# Shaping a minibinder against a VRR-NUC domain protein

Our target was a VRR-NUC domain-containing protein from Thalassococcus sp. S3. Its site spanned several strands, neighboring loops and flanking helices.

Target sequence: MKSHISHLVGDSAWEGHAANLFESSSSVVSYAKNDHLGFEVYYMWGGSRRRYVPDFLVELINGRTLILEIKGQDSPQKRAKKDALDQWVAAVNQAGGFGQWCGDIAFAPHQLQDIIEKHAVS

Starting binder, 88 residues: QKRRFLKSIILSVLKGLLAQLIIMDFDSEKILEAIKKIMKKFGFSEEYIEKFLEKISNVKDSSKSDSEKRKILNEFADEIEEELKKLQ

The predicted pose of the binder on its target:
Amino acid sequence: MKSHISHLVGDSAWEGHAANLFESSSSVVSYAKNDHLGFEVYYMWGGSRRRYVPDFLVELINGRTLILEIKGQDSPQKRAKKDALDQWVAAVNQAGGFGQWCGDIAFAPHQLQDIIEKHAVS
Amino acid sequence: QKRRFLKSIILSVLKGLLAQLIIMDFDSEKILEAIKKIMKKFGFSEEYIEKFLEKISNVKDSSKSDSEKRKILNEFADEIEEELKKLQ
């Protein structure tokens, strides 16, 4: 098996796994798949305006909203995307008054439980 | 089921978009369009949405300080929360 799972898992299977986990987790209050919301996270990269369209938004029991992207493969751009997500989160949290946010990138569905638990603890 | 709580995540998404208008000085038209699409999808009337987007634009374009703009946009987030309750 190659190290990247997304090419073996279709979108509906991935969505089903994520939905099952969000429904069963005691750390998740609510969630939404972003394809139907149109939510975009904007950032600056290399002097150009860019946008980032995360896969899910997940409300955690500690009050945080988790921006969750699922990467189906390990790629050289993974670190650049994570850095942009972290910058968005830091900027919005530092401004205050718009809720508490966190962000993460899952490589495969089996990582989702650990990611949720990591962000729900504090 | 947690699907019944979709309205609380909608509020969070709208708060994030409102924050982007002040903090990141990105393309305001795309952010306003995203707010419009979300509000329409979840049952807000076209008249309410148009008035709300106009208020946001007026605050964004005003000479107020960033601190004042954030306070006003937080009040808009509270307004959205109240209106969302009426749509249940």

Every structure and binding outcome here came from computation, and none was measured. The binder began with helix 1 lying across the site, from the target's Y31 and L57 to its W88 and F98. A script chose substitutions, and we compared each design with the best so far, the working design.

## Q1H, K15F, K30L, R70I

The predicted effect of Q1H, K15F, K30L and R70I was strongly affinity-reducing. Binder K15 and R70 had rested against the target's F98, while Q1 and K30 only grazed the target. The new binder could not be placed reliably, so contacts offered no explanation.

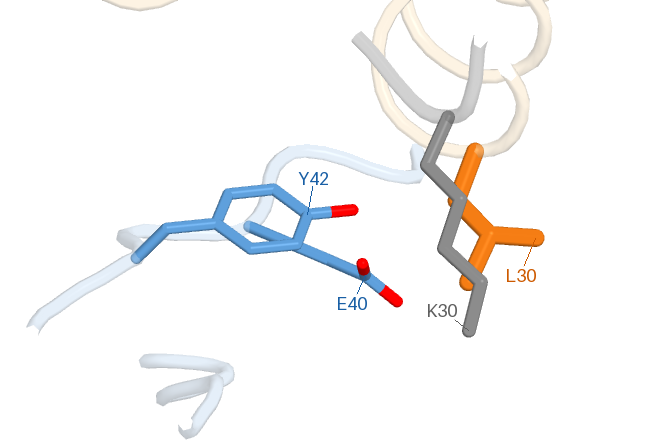
K30L overlaid on the earlier pose near target E40 and Y42, with old side chains gray, new ones orange and target residues blue. In every panel, a dashed line is a polar contact in that particular model; the discussion ignores those that don't recur across predictions.

## K2Y, S12R, A34Q

With K2Y, S12R and A34Q, the binder was predicted to bind far more avidly. On helix 1, R12 kept serine's hydrogen bond to the target's T65, and its long, positive side chain added a salt bridge to E59 and a bond to the G63 backbone. On helix 2, Q34 bonded to target E40, which alanine had not reached. Together these presumably outweighed the backbone bonds that K2 had made in the binder's N-terminal tail. This became the working design.

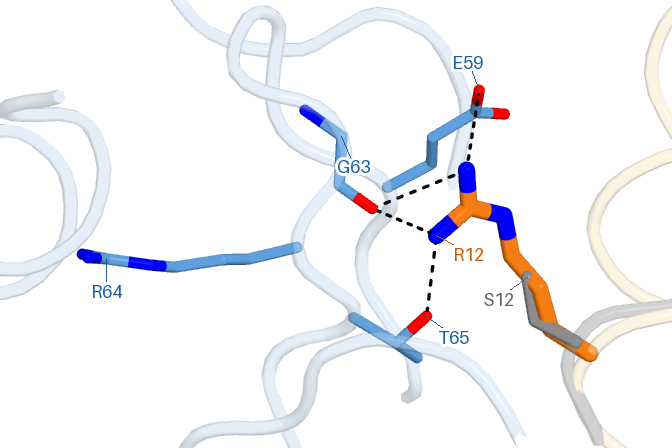
S12R beside target E59, G63, R64 and T65.

## I9F, A19V, K37R

The variant I9F, A19V, K37R gave a large predicted affinity loss. On helix 1, F9 traded the target's A32 for V58 and E59, and V19 added A95; R37 on helix 2 only brushed the target. The binder shifted and its R12 lost the bond to target G63, suggesting that extra bulk unseated helix 1.

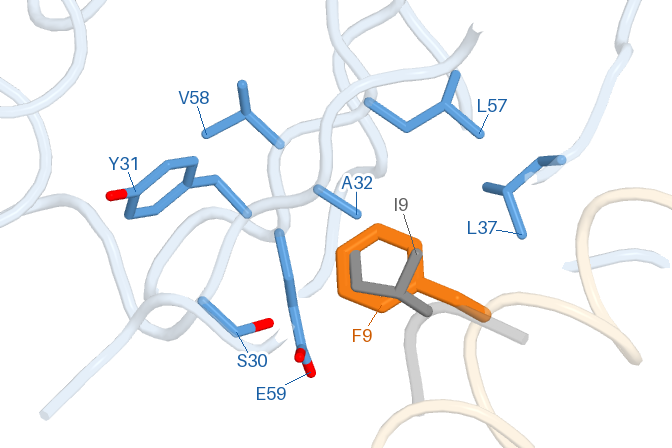
I9F against target S30, Y31, A32 and L57.

## A19V, S28G, K41L

Given A19V, S28G and K41L, the model expected greatly diminished binding. Binder V19 added the target's A91 and L41 met its L37, but binder L18 left target F98, and G28 lost serine's faint contact. Valine may have crowded the site, or glycine loosened helix 2.

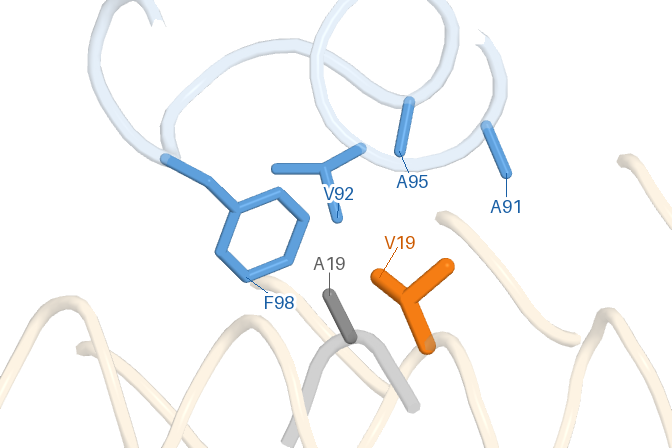
A19V among target A91, V92, A95 and F98.

## R3Y, D27F, K30E, K37R

R3Y, D27F, K30E and K37R were together predicted to be strongly affinity-enhancing. In the loop after helix 1, aspartate had only skimmed the target's R49; F27 spread its ring across Y42, Y43, M44 and R49. Binder E30 replaced a positive charge near that arginine with a salt bridge to it, and R37 paired with target E40.

The tail also settled: the formerly unengaged position 3 met the target's A32 and H36, Y2 reached its E15 and G16, and Q1 bonded to its H36. We could credit no single substitution, and carried all four into the new working design.

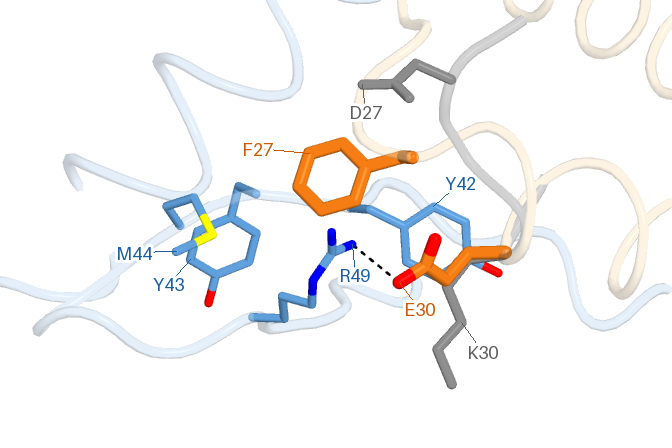
D27F and K30E, superimposed beside target Y42, Y43, M44 and R49.

## R4V, I22K, E30S, R37A

With R4V, I22K, E30S and R37A, the binder was predicted to bind less avidly. Its R4 had bridged to the target's E23 and bonded to several backbone groups; valine kept none of this. The salt bridges to target R49 and E40 also vanished, and binder K22 abandoned isoleucine's hydrophobic contact with target F98.

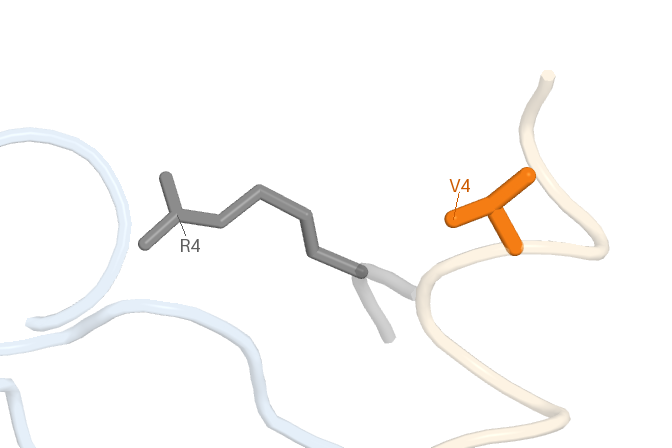
R4V, with the old binder overlaid on the new pose.

## Y2S, Y3E, A19V, F26K

For the variant Y2S, Y3E, A19V, F26K, predicted affinity fell sharply. Three binder rings gave way to polar side chains, releasing the target's K33, H36 and M44, respectively. Binder V19 added target A95, but the pose moved, plausibly because so much aromatic surface was gone.

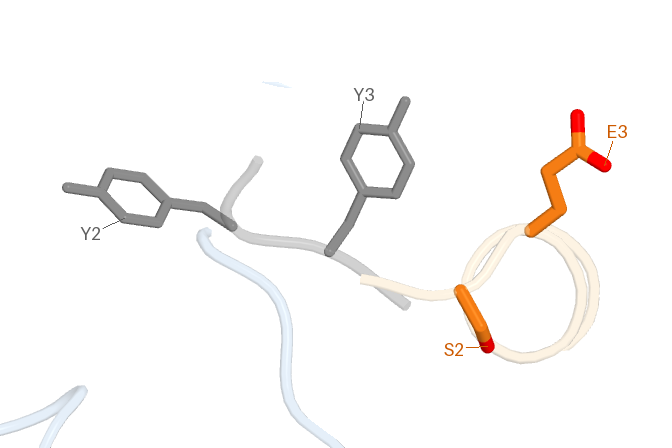
Y2S and Y3E, with the old binder overlaid on the new pose.

## F5I, A19V, Q20V

Given F5I, A19V and Q20V, the model expected diminished binding. Binder V20 still touched the target's W88 but could not make glutamine's hydrogen bond. I5 held target S30 more loosely than phenylalanine had, and tail contacts slipped. V19's added contact with target A95 apparently did not compensate.

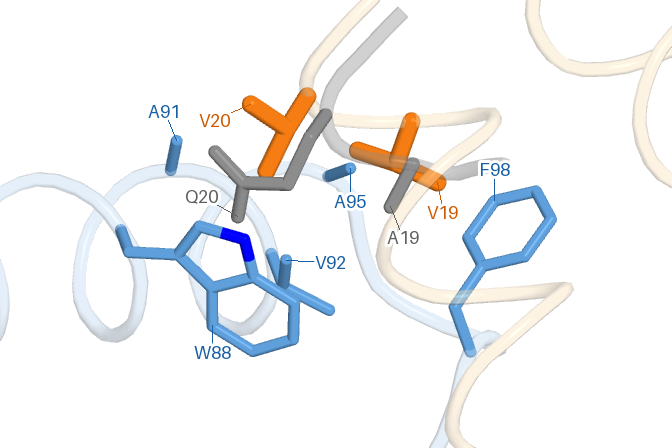
A19V and Q20V near target W88, V92, A95 and F98.

## Y3L, A19I, R70T, N74T

We read Y3L, A19I, R70T and N74T as strongly affinity-reducing in the prediction. On helix 4, both threonines lost touch with the target's A95–F98 stretch. Binder I19 exchanged target V92 and F98 for A95, and L3 disengaged. Thinner coverage of F98 probably contributed.

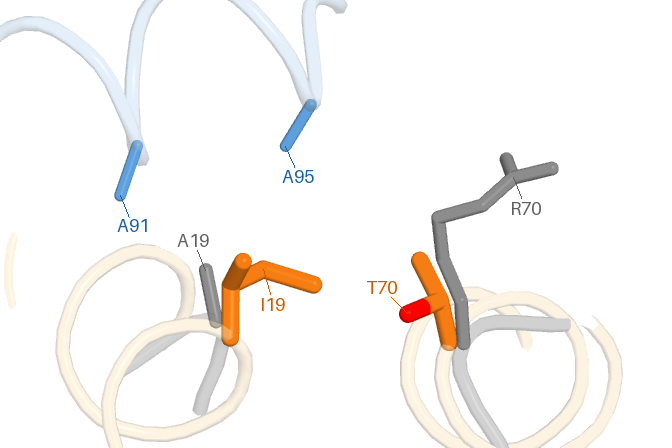
A19I and R70T, superimposed beside target A91 and A95.

## Q1T, Y2H, I38W

With Q1T, Y2H and I38W, the binder might well bind far less avidly, the model suggested. Its first two residues let go of the target's H36 and K33, and its unchanged Y3 detached too, as though the tail held as a unit. Binder W38, like isoleucine, merely grazed target L37.

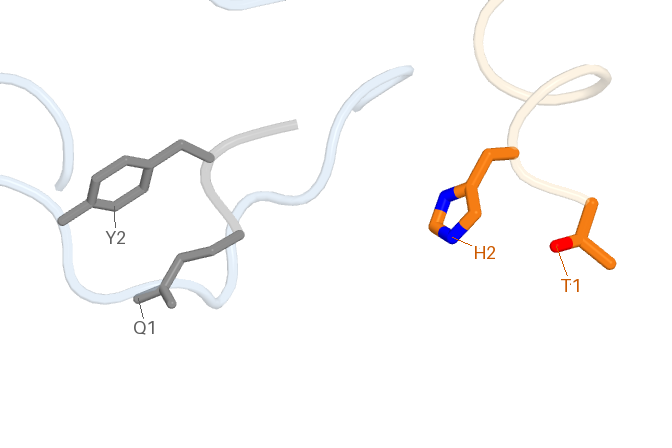
Q1T and Y2H, with the old binder overlaid on the new pose.

## Y3V, K15I, F27D, K41H

The variant Y3V, K15I, F27D, K41H brought a steep predicted affinity loss. Binder Y3 and K41 had held the target's H36, F27 had covered its Y42–M44 strand, and K15 had contributed little contact. With no trustworthy pose, the lost rings were only suspects.

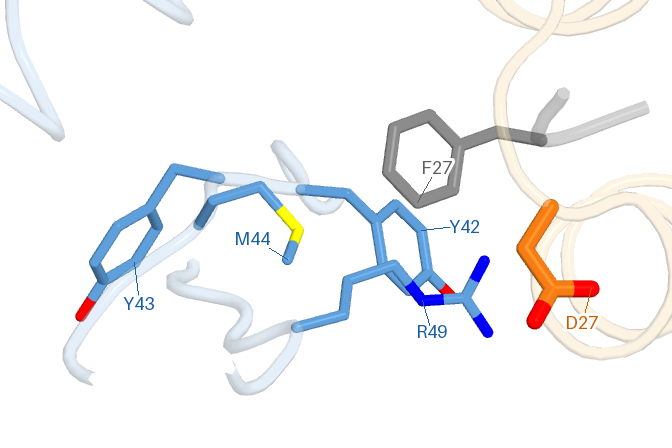
F27D beside target Y42, Y43, M44 and R49.

## R4E, I9F, F26G, R70K

Given R4E, I9F, F26G and R70K, the model expected weaker binding. Binder E4 put a negative charge where arginine had paired with the target's E23, and disengaged. G26 kept its backbone bond to target R49 but lost the ring's packing. Binder F9 left target L37 for V58 and E59, while K70 preserved arginine's contacts.

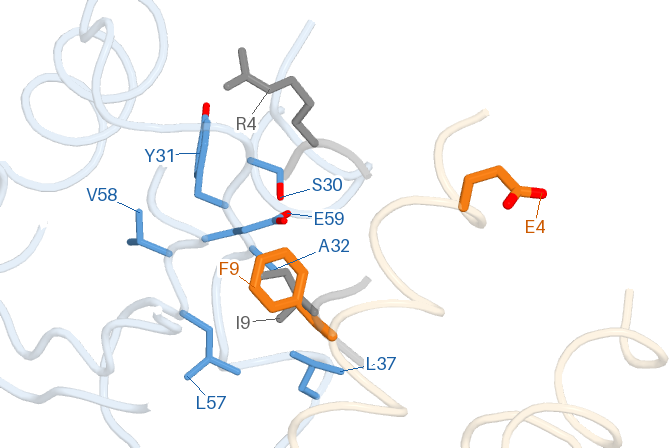
I9F and R4E, with target S30, Y31, A32 and L57.

## Y3H, L6M, L73E

Y3H, L6M and L73E were predicted to reduce affinity severely. Binder H3 did not reproduce tyrosine's contacts with the target's A32 and H36, and position 6 stayed peripheral. On helix 4, E73 nearly lost target F98, a ring that likely suited leucine better than a carboxylate.

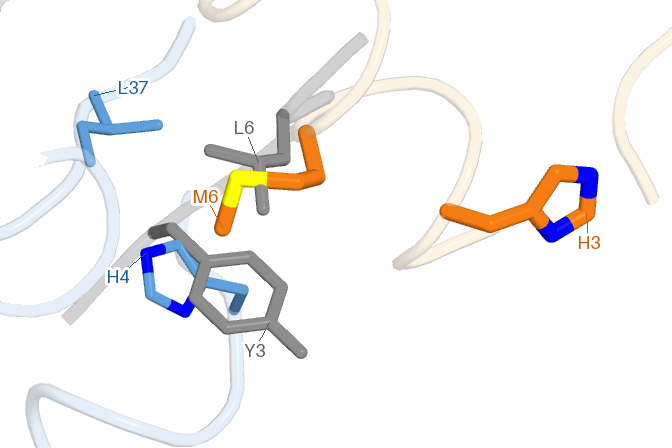
Y3H and L6M, superimposed near target H4 and L37.

## F5Q, I9Y, V13Y, F27Y

With F5Q, I9Y, V13Y and F27Y, the binder was expected to bind much less avidly. Its I9 and V13 had both nestled against the target's L57, F5 against S30, and F27 against Y42. Two tyrosines may have overfilled the helix 1 face, but no dependable pose emerged to check this.

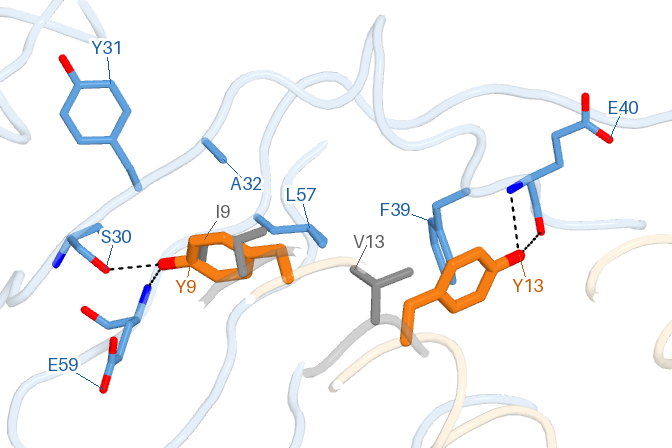
I9Y and V13Y near target Y31, F39 and L57.

## R4E, A19V, N74S

The variant R4E, A19V, N74S showed a large predicted affinity loss. Binder E4 again forfeited arginine's network around the target's E23. V19 added target A95, while the shorter S74 left target G97 and only skimmed F98. Both ends of the interface seemed to suffer.

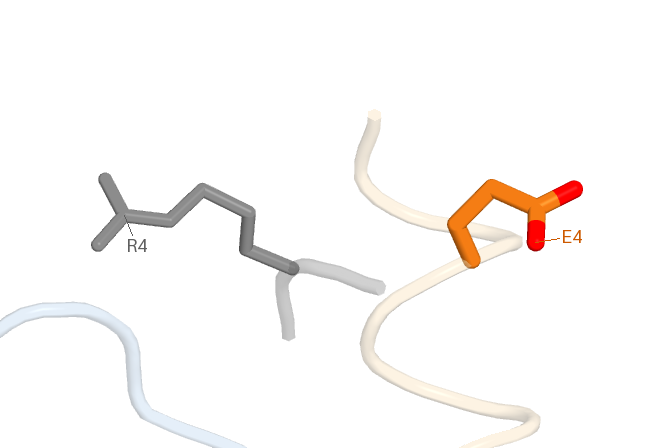
R4E, with the old binder overlaid on the new pose.

## R4A, I9P, I10F, Q34D

Given R4A, I9P, I10F and Q34D, the model expected far poorer binding. Binder P9, a likely helix breaker, lost the target's Y31 and L57, while A4 and F10 held nothing consistently. Binder D34 set a negative charge beside target E40, where glutamine had made a hydrogen bond. The whole pose shifted.

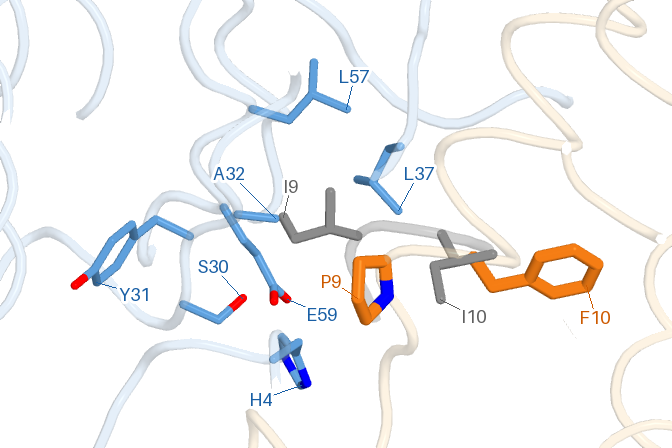
I9P and I10F near target H4, A32, L37 and L57.

## Y2K, R12K, Q20E, Q34S

Y2K, R12K, Q20E and Q34S were affinity-reducing in the prediction. Binder K2 recovered its original backbone bonds around the target's F22, apparently displacing binder R4. K12 lacked arginine's salt bridge and hydrogen bonds, and S34 hardly reached target E40. Binder E20 bonded to target Y42 and W88, seemingly without making up the difference.

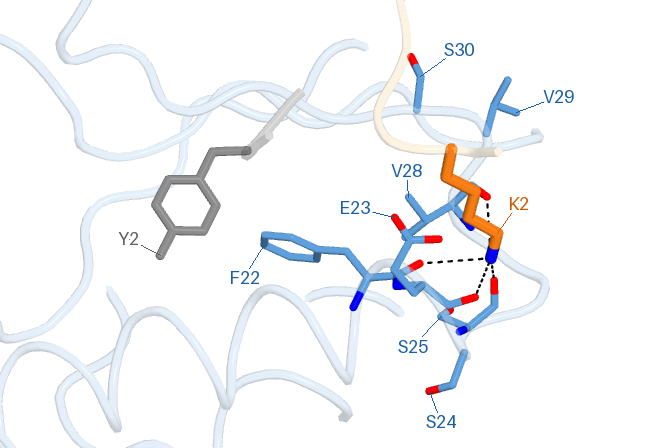
Y2K, superimposed beside target F22, E23, S25 and V28.

## Y2W, I9F, R70K, N74S

With Y2W, I9F, R70K and N74S, modelled binding was less avid. Binder W2 traded tyrosine's contacts for the target's H36, which binder Y3 lost, suggesting that the larger ring rearranged the tail. Binder F9 again left target L37, S74 left G97, and K70 kept arginine's contacts.

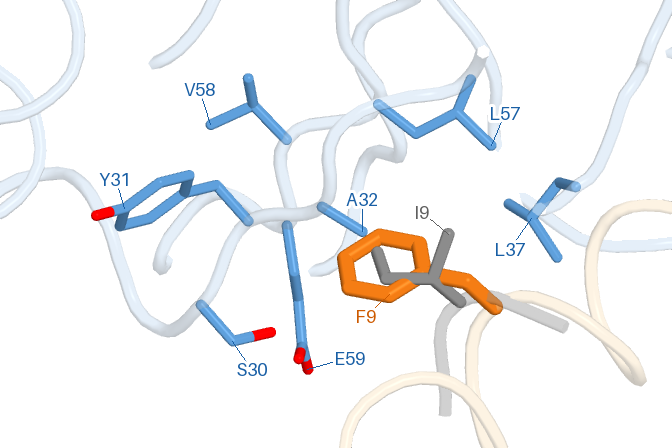
I9F against target Y31, A32, L57 and V58.

## Y3R, R37N, N74Y

For the variant Y3R, R37N, N74Y, predicted affinity dropped steeply. Binder R3 released the target's A32 and H36, and the neutral, shorter N37 lost the salt bridge to its E40. Binder Y74 retained target G97 but not F98, so added bulk bought no coverage.

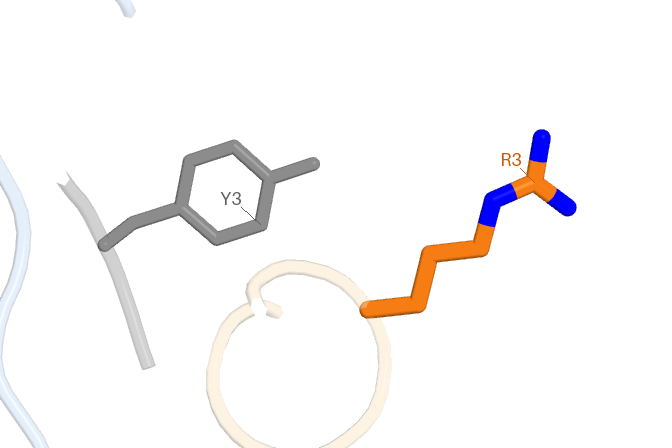
Y3R, with the old binder overlaid on the new pose.

## What this target wants

The best design combined K2Y, S12R and A34Q with R3Y, D27F, K30E and K37R. Its predicted binding far exceeded the starting binder's, and its interface was confidently modelled.

Final binder: QYYRFLKSIILRVLKGLLAQLIIMDFFSEEILEQIKRIMKKFGFSEEYIEKFLEKISNVKDSSKSDSEKRKILNEFADEIEEELKKLQ

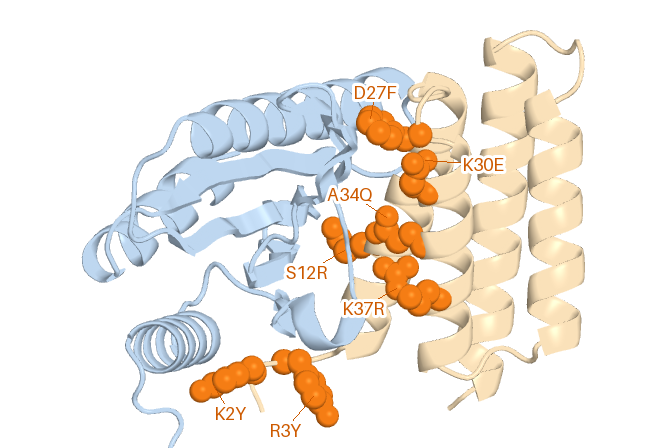
The final complex, with the target pale blue, the binder pale orange and changed side chains as orange spheres.

Because substitutions came in groups, each positional preference remained an inference. On helix 1, the predictions favored compact hydrophobic residues at 9 and 13 against the target's L57, alanine at 19 against its V92 and F98, and glutamine at 20 beside its W88. Binder L73, R70 and N74 helped cover that same F98.

They favored aromatic rings at binder positions 2 and 3, specifically tyrosines, and phenylalanines at 26 and 27. They also favored complementary charges: binder R4 with target E23, R12 with E59, E30 with R49, and R37 with E40, supported by the binder's neutral Q34.

The predictions argued against disturbing the tail, enlarging positions 9 or 19, putting proline in helix 1, stripping the loop's rings, or placing acidic side chains where the target already offered a glutamate.